Student: The target, a bacterial DUF2188 domain-containing protein, has a helix bearing a phenylalanine that several residues of our nanobody lean against. How do mutations to the nanobody affect this site?

Target sequence: MEIVEIHSRDFWFKIVEFLQQNWALINVDESHKATIYFISDTSKVFDKITYSSKDEARNALRRNGFRRFAEDKEAQKFIDPPRPPYKIGNHPNGPRSSSGKFWLS

Starting nanobody: DVQLVESGGGVVQPGGSLRLSCVASGYTFSKLRLGWYRQAPGKEREKVAHIISSRFTDYADSAKGRFTISRDESKNTVYLQMNSLRPEDTAAYYCRARIPSTGREYWGQGTLVTVSS

Here is the predicted structure of the unmutated complex.
Amino acid sequence: MEIVEIHSRDFWFKIVEFLQQNWALINVDESHKATIYFISDTSKVFDKITYSSKDEARNALRRNGFRRFAEDKEAQKFIDPPRPPYKIGNHPNGPRSSSGKFWLS
Amino acid sequence: DVQLVESGGGVVQPGGSLRLSCVASGYTFSKLRLGWYRQAPGKEREKVAHIISSRFTDYADSAKGRFTISRDESKNTVYLQMNSLRPEDTAAYYCRARIPSTGREYWGQGTLVTVSS
Repeated sequence: MEIVEIHSRDFWFKIVEFLQQNWALINVDESHKATIYFISDTSKVFDKITYSSKDEARNALRRNGFRRFAEDKEAQKFIDPPRPPYKIGNHPNGPRSSSGKFWLS
Repeated sequence: DVQLVESGGGVVQPGGSLRLSCVASGYTFSKLRLGWYRQAPGKEREKVAHIISSRFTDYADSAKGRFTISRDESKNTVYLQMNSLRPEDTAAYYCRARIPSTGREYWGQGTLVTVSS
């Protein structure tokens, strides 16, 4: 079972079908490319998308209905981010729930 | 261990209303993922409604527009308001709690709802 090393804890989240939680963390590499890792509420990394910058990755998250967890006090009361280790796996609702019905690049 | 106690079931005429209550104990109430399920005689248990918070609710198609799930943090209670009841709503209704981090789920013993003329 492959572990994905993600250092950021600046979570983004979206509530999808059956009240499942899609979480996201952005990892920026040395060339300033930003990979969004999508994480289930059971700490499985089920998808990833790379953008040319952190700002583009953040804009894509906002465009697709993700909210920054640190800015949502009601969500903080009722849900908690997935805990490491983050391992490659599948979303509980299957592939069609990975980033929503349609991902807007 | 989470304990769940349902109440509020009874016999009503078609078109009537009932409010089911489920008191939860044994865990931090706000962190429970709560829901109502039902099981009619000879049928499988089915989802009626789930709630994370007032902003995040989910309903079975059969319940939409007629049933409302809610929670009261001060009373550790989740409710199911059932309006416009039909004979096909006759079932044992069960409260369900799930702890998302562990996947553990807990069930109440159920409360009976009978809708008949």

Tutor: That ring is target Phe78, numbering each chain sequentially rather than by an antibody scheme. The structures here are models, so every effect on binding is a prediction. Each trial is compared with the template, the best design up to that point.

Student: Ser30, in the nanobody's CDR1, rests against that ring. What does Ser30→Asn do?

Tutor: It is computed to be about neutral, so the template keeps serine. Asparagine still touches target Phe78 and adds a hydrogen bond to the backbone of target Lys77, which may only repay the cost of taking both groups out of water.

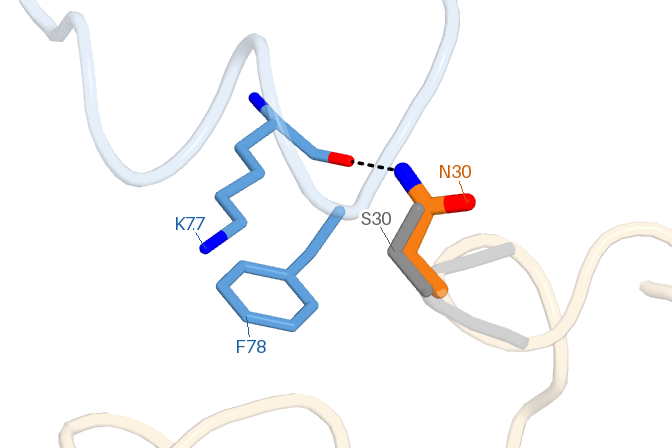
Ser30→Asn near target Lys77 and Phe78, with the old side chain in gray, the new one in orange and target residues in blue. Each close-up shows one of several predicted models, with close polar atoms joined by dashes; the description keeps to bonds found in a majority of the models.

Student: Ile52 in CDR2 lies against target Leu19. What about Ile52→Phe?

Tutor: That mutation is computed to be unfavorable. No reliable binding geometry emerges, so there are no new contacts to read. A rigid ring may be too bulky here.

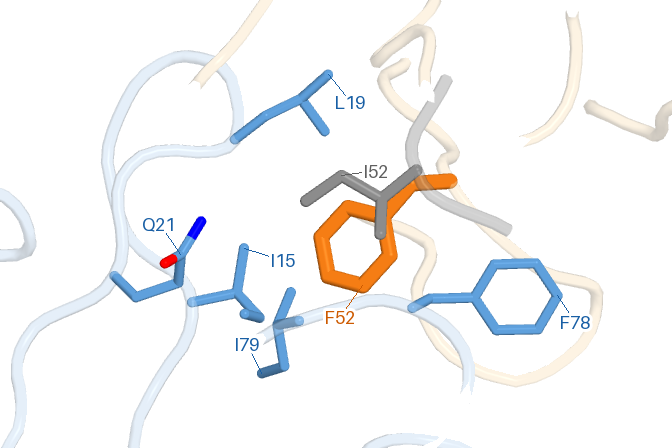
Ile52→Phe with target Ile15, Leu19, Gln21, Phe78 and Ile79.

Student: And Ile52→Leu, at the same contact with target Leu19?

Tutor: Also computed to be unfavorable, and the docking is again uncertain. Leucine matches isoleucine in size but branches farther from the backbone, so shape probably matters as well as bulk.

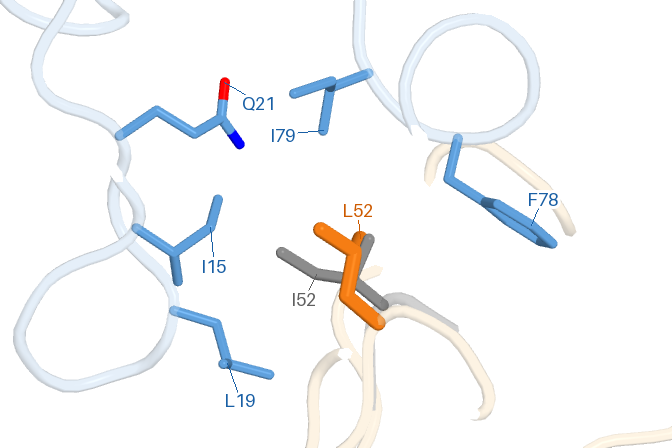
Ile52→Leu with target Ile15, Leu19, Gln21, Phe78 and Ile79.

Student: Lys31 in CDR1 forms a salt bridge with target Asp80 and hydrogen bonds to the backbone of target Gln76 and Lys77. How does Lys31→Leu fare?

Tutor: The effect is computed to be unfavorable, with no dependable model of the complex. Leucine's side chain has neither a charge nor a hydrogen-bond donor, which likely leaves those partners unsatisfied.

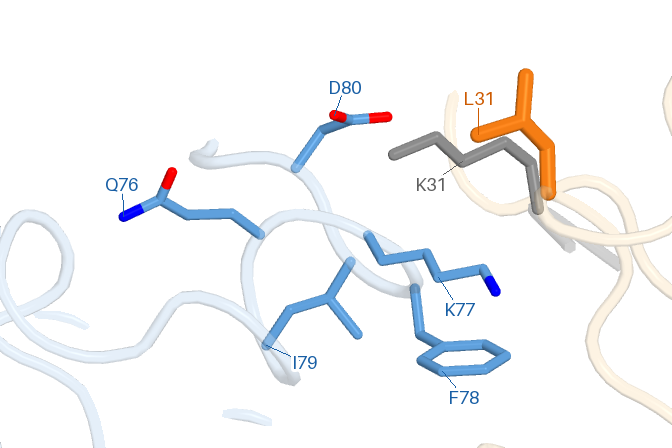
Lys31→Leu laid onto the template's pose, beside target Gln76 through Asp80.

Student: What if Lys31→Asp faces that same aspartate and backbone?

Tutor: Reversing the charge is computed to be unfavorable, and the nanobody's placement is unresolved. A short acid would presumably repel target Asp80 and could donate nothing to backbone carbonyls.

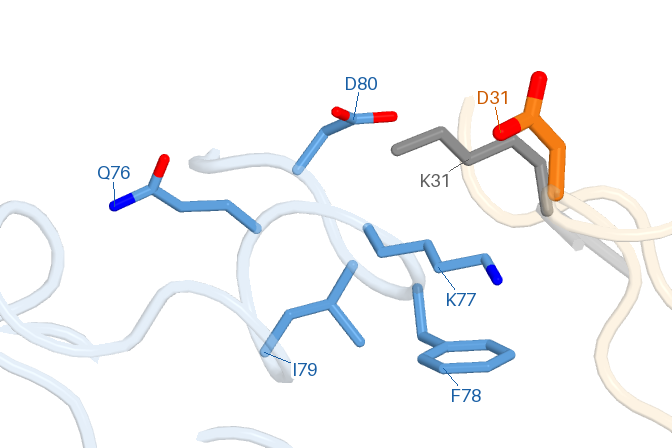
Lys31→Asp laid onto the template's pose, beside target Gln76 through Asp80.

Student: Back at Ser30, against target Phe78, what happens with Ser30→Pro?

Tutor: This is computed to be favorable, and proline enters the template. It keeps the Phe78 contact, and the nanobody's Lys31 now reaches that ring too, although its Ser53 loses a hydrogen bond to target Glu74. Proline may stiffen CDR1 while offering a nonpolar face to the aromatic ring.

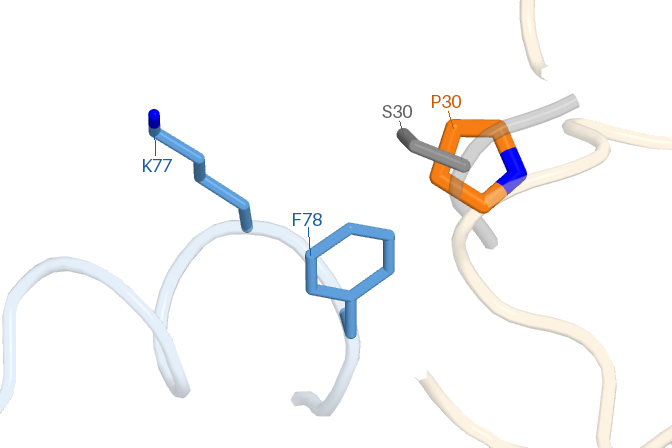
Ser30→Pro beside target Lys77 and Phe78.

Student: Arg98 in CDR3 makes a salt bridge with target Asp41. What is the result of Arg98→Ala?

Tutor: On this template it is computed to be unfavorable. The model settles on no trustworthy arrangement, perhaps because the charge pair is lost with nothing to replace it.

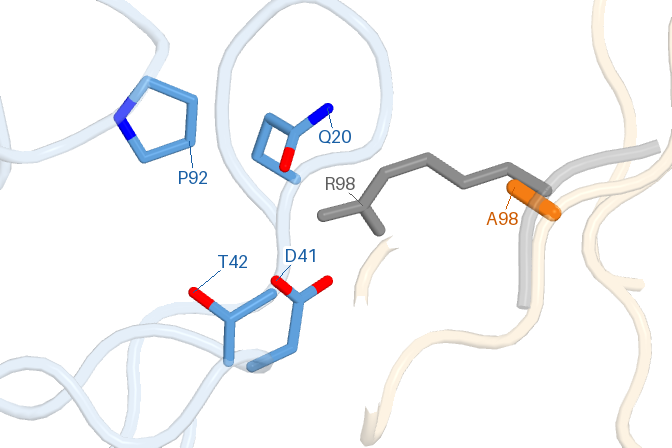
Arg98→Ala with target Gln20, Asp41, Thr42 and Pro92.

Student: Lys31 now touches target Phe78, besides pairing with Asp80 and bonding to the Gln76 backbone. What about Lys31→Phe?

Tutor: It is computed to be strongly unfavorable, and no convincing complex forms. All three replacements tried here remove the positive amine, which suggests that lysine's polar interactions matter more than any ring stacking on offer.

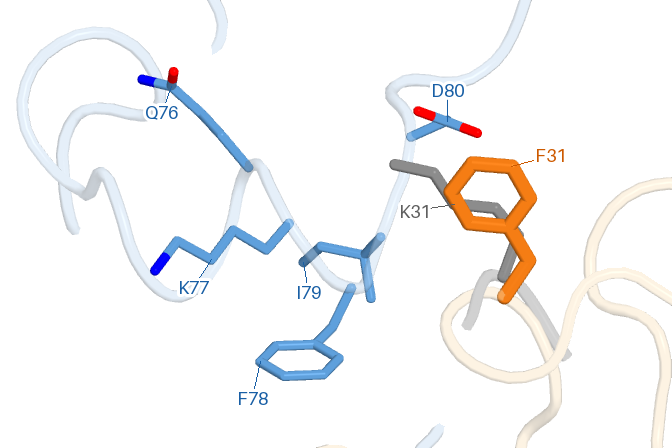
Lys31→Phe beside target Gln76 through Asp80.

Student: Phe56 in CDR2 sits against target Ile15. How does Phe56→Trp compare?

Tutor: Tryptophan is computed to be favorable and is carried forward. It touches target Phe13 and Ala75 as well as Ile15, while the nanobody's Ile52 trades target Ile79 for Ile15. The larger ring probably covers more of this hydrophobic patch.

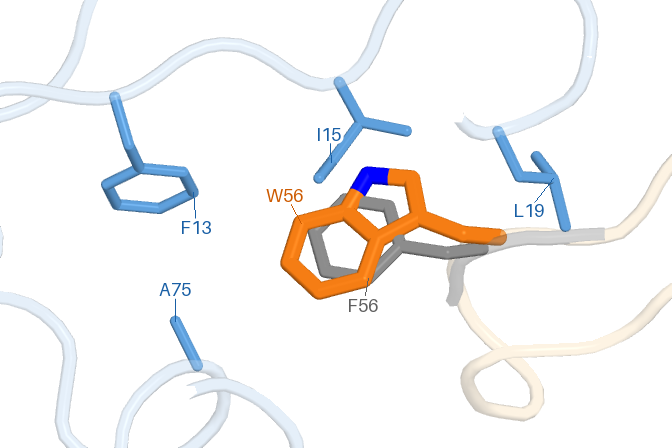
Phe56→Trp among target Phe13, Ile15, Leu19 and Ala75.

Student: Ser54 in CDR2 only grazes target Glu74. What does Ser54→His change?

Tutor: The computed outcome is essentially unchanged, and serine stays. Histidine forms a hydrogen bond to Glu74, but water likely serves that glutamate about as well.

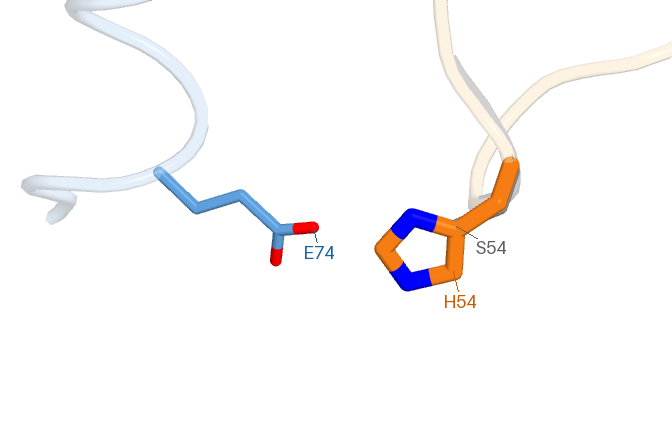
Ser54→His next to target Glu74.

Student: Its neighbor Ser53 touches target Phe78. And Ser53→Thr?

Tutor: That single added methyl group is computed to be highly unfavorable. With the binding geometry left uncertain, I can only infer that there is too little room for a branched side chain beside the ring.

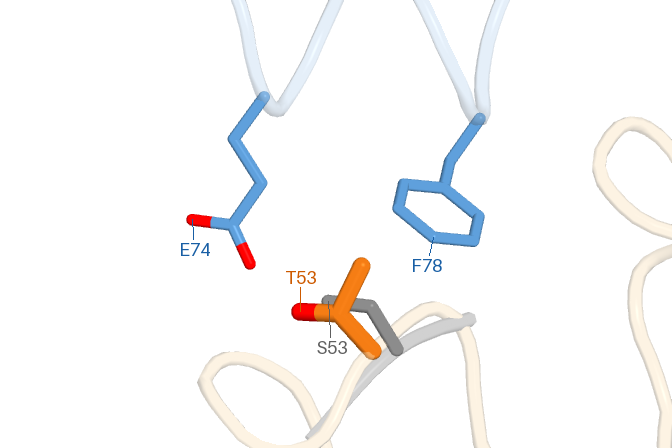
Ser53→Thr with target Glu74 and Phe78.

Student: Arg33 in CDR1 hydrogen bonds to the backbone of target Phe18. What comes of Arg33→Gln?

Tutor: The mutation is computed to be favorable, so the template takes it. Glutamine loses that bond and just brushes target Gln21 and Asp41, so the contacts don't explain the gain. Possibly a shorter, neutral residue is easier to accommodate.

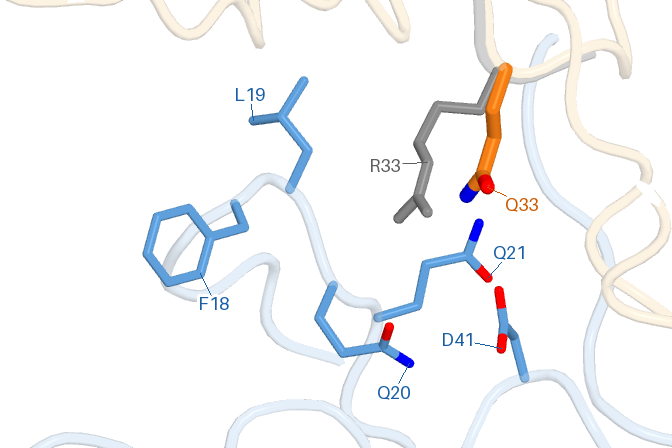
Arg33→Gln near target Phe18, Leu19, Gln20, Gln21 and Asp41.

Student: Ile52 now lies against both target Ile15 and Leu19. What about Ile52→Val?

Tutor: Trimming it is computed to be unfavorable. Valine keeps Leu19 but no longer reaches Ile15. Since larger, smaller and differently branched residues all do worse, isoleucine seems to be a close fit.

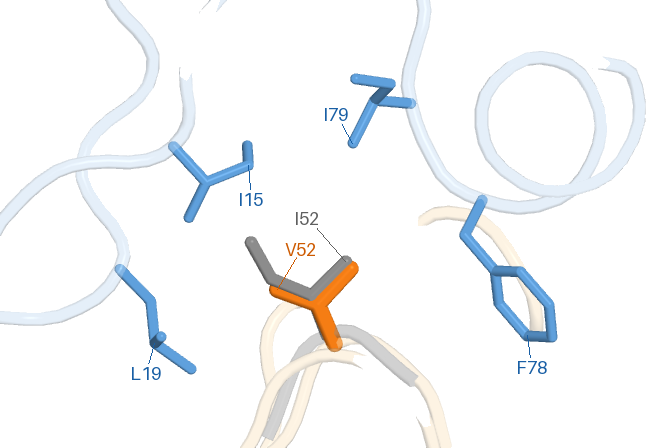
Ile52→Val with target Ile15, Leu19, Phe78 and Ile79.

Student: Trp56 contacts target Phe13, Ile15 and Ala75. What does the reversal Trp56→Phe do on this template?

Tutor: Going back is computed to be unfavorable. Phenylalanine retains only Ile15, which supports the idea that tryptophan's broader surface is what helps.

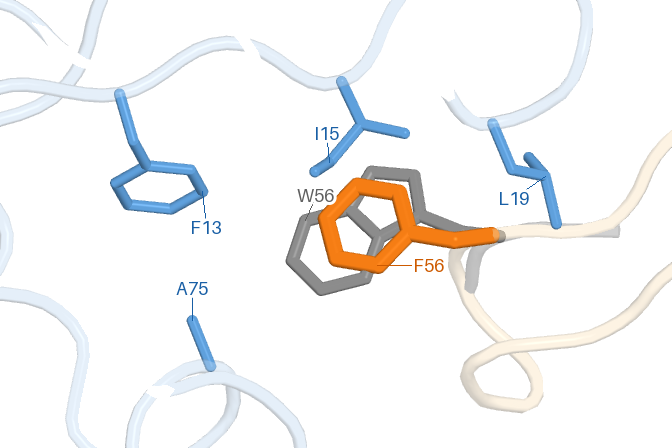
Trp56→Phe among target Phe13, Ile15, Leu19 and Ala75.

Student: Arg98 still pairs with target Asp41. How does Arg98→Ala fare with Trp56 and Gln33 in the nanobody?

Tutor: This time it is computed to be favorable, and it joins the template. Alanine nestles against target Phe18 and Leu19. The nanobody's Gln33 gains contact with Phe18 and a hydrogen bond to the Leu19 backbone, and its Pro30 reaches target Lys77, while its His50, Ile52 and Asp58 let go of Leu19.

Removing the long arginine apparently lets that target loop settle toward CDR3. Gln33, Trp56 or both may make this possible, but the trials don't separate them.

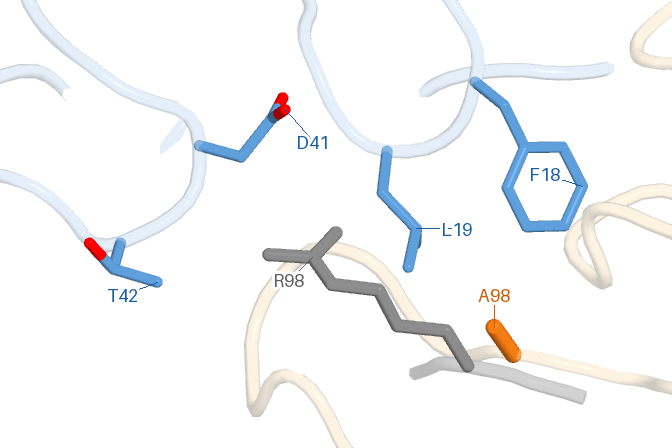
Arg98→Ala with target Phe18, Leu19, Asp41 and Thr42.

Student: Ser101 in CDR3 makes only glancing contact with target Asp41 and Thr42. What about Ser101→Gly?

Tutor: It is computed to be unfavorable by a wide margin. Glycine still skims Asp41, but the nanobody shifts. Its Pro30 and Lys31 lose their contact and hydrogen bond, respectively, with target Lys77, and its Gln33 leaves target Phe18. Meanwhile its Lys47 meets Phe18, and its His50 engages the Phe18 backbone and Leu19. Glycine's flexibility may loosen CDR3 enough to disturb the wider interface.

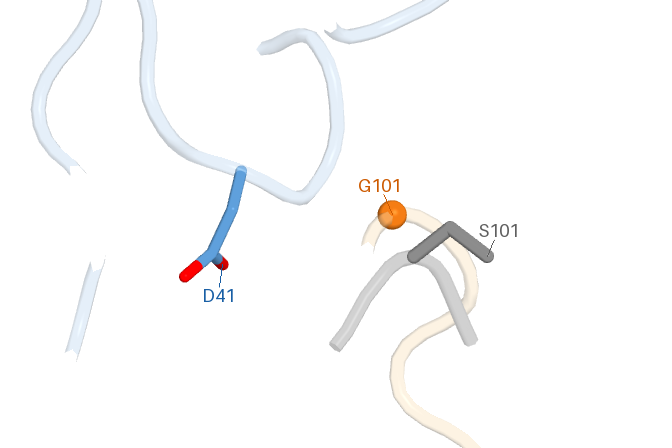
Ser101→Gly near target Asp41.

Student: Arg55 in CDR2 forms salt bridges with target Asp72 and Glu74, and lies close to target Arg67. What does Arg55→Leu do?

Tutor: The swap is computed to be roughly neutral, so arginine remains. Leucine still rests on Glu74, but the salt bridges go, as does a hydrogen bond from the nanobody's Ser54 to Glu74. Relief from the like charge of Arg67 may offset those losses.

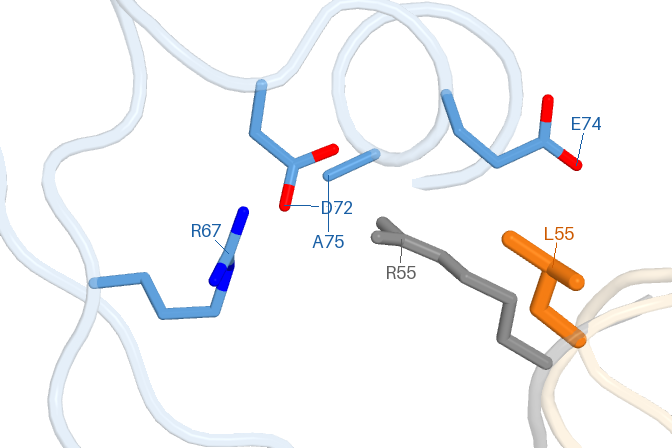
Arg55→Leu with target Arg67, Asp72, Glu74 and Ala75.

Student: Which design comes out best overall?

Tutor: The one carrying Ser30→Pro, Arg33→Gln, Phe56→Trp and Arg98→Ala. Together they are computed to be strongly favorable relative to the start, and the interface is modeled with confidence.

Final nanobody: DVQLVESGGGVVQPGGSLRLSCVASGYTFPKLQLGWYRQAPGKEREKVAHIISSRWTDYADSAKGRFTISRDESKNTVYLQMNSLRPEDTAAYYCRAAIPSTGREYWGQGTLVTVSS

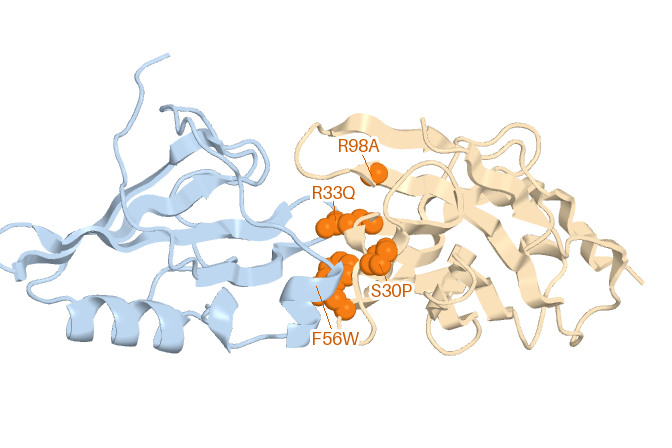
The whole final complex, with the target in pale blue, the nanobody in pale orange and the side chains that differ from the start as orange spheres.

Student: So what does this target want from a binder?

Tutor: Around target Phe78, the predictions favor a snug set of nanobody residues: proline at 30 and a small serine at 53, alongside framework Arg71 and Glu73. They favor lysine at 31, pairing with target Asp80 and bonding to the backbone of target Gln76, Lys77 and Ile79.

On the hydrophobic side, they favor a broad aromatic at 56, where tryptophan ends up against target Ile15, Glu17 and Phe18. Target Phe18 and Leu19 suit a neutral glutamine at 33 and a small alanine at 98, though alanine helps only once Gln33 and Trp56 are present. Isoleucine is preferred at 52, with the caveat that it was tested before Leu19 moved away.

The predictions argue against removing the positive charge at 31, branching at 53, shrinking the ring at 56 and placing glycine at 101. Extra hydrogen bonds from 30 or 54 bring no clear computed gain, and the salt bridges from 55 appear replaceable.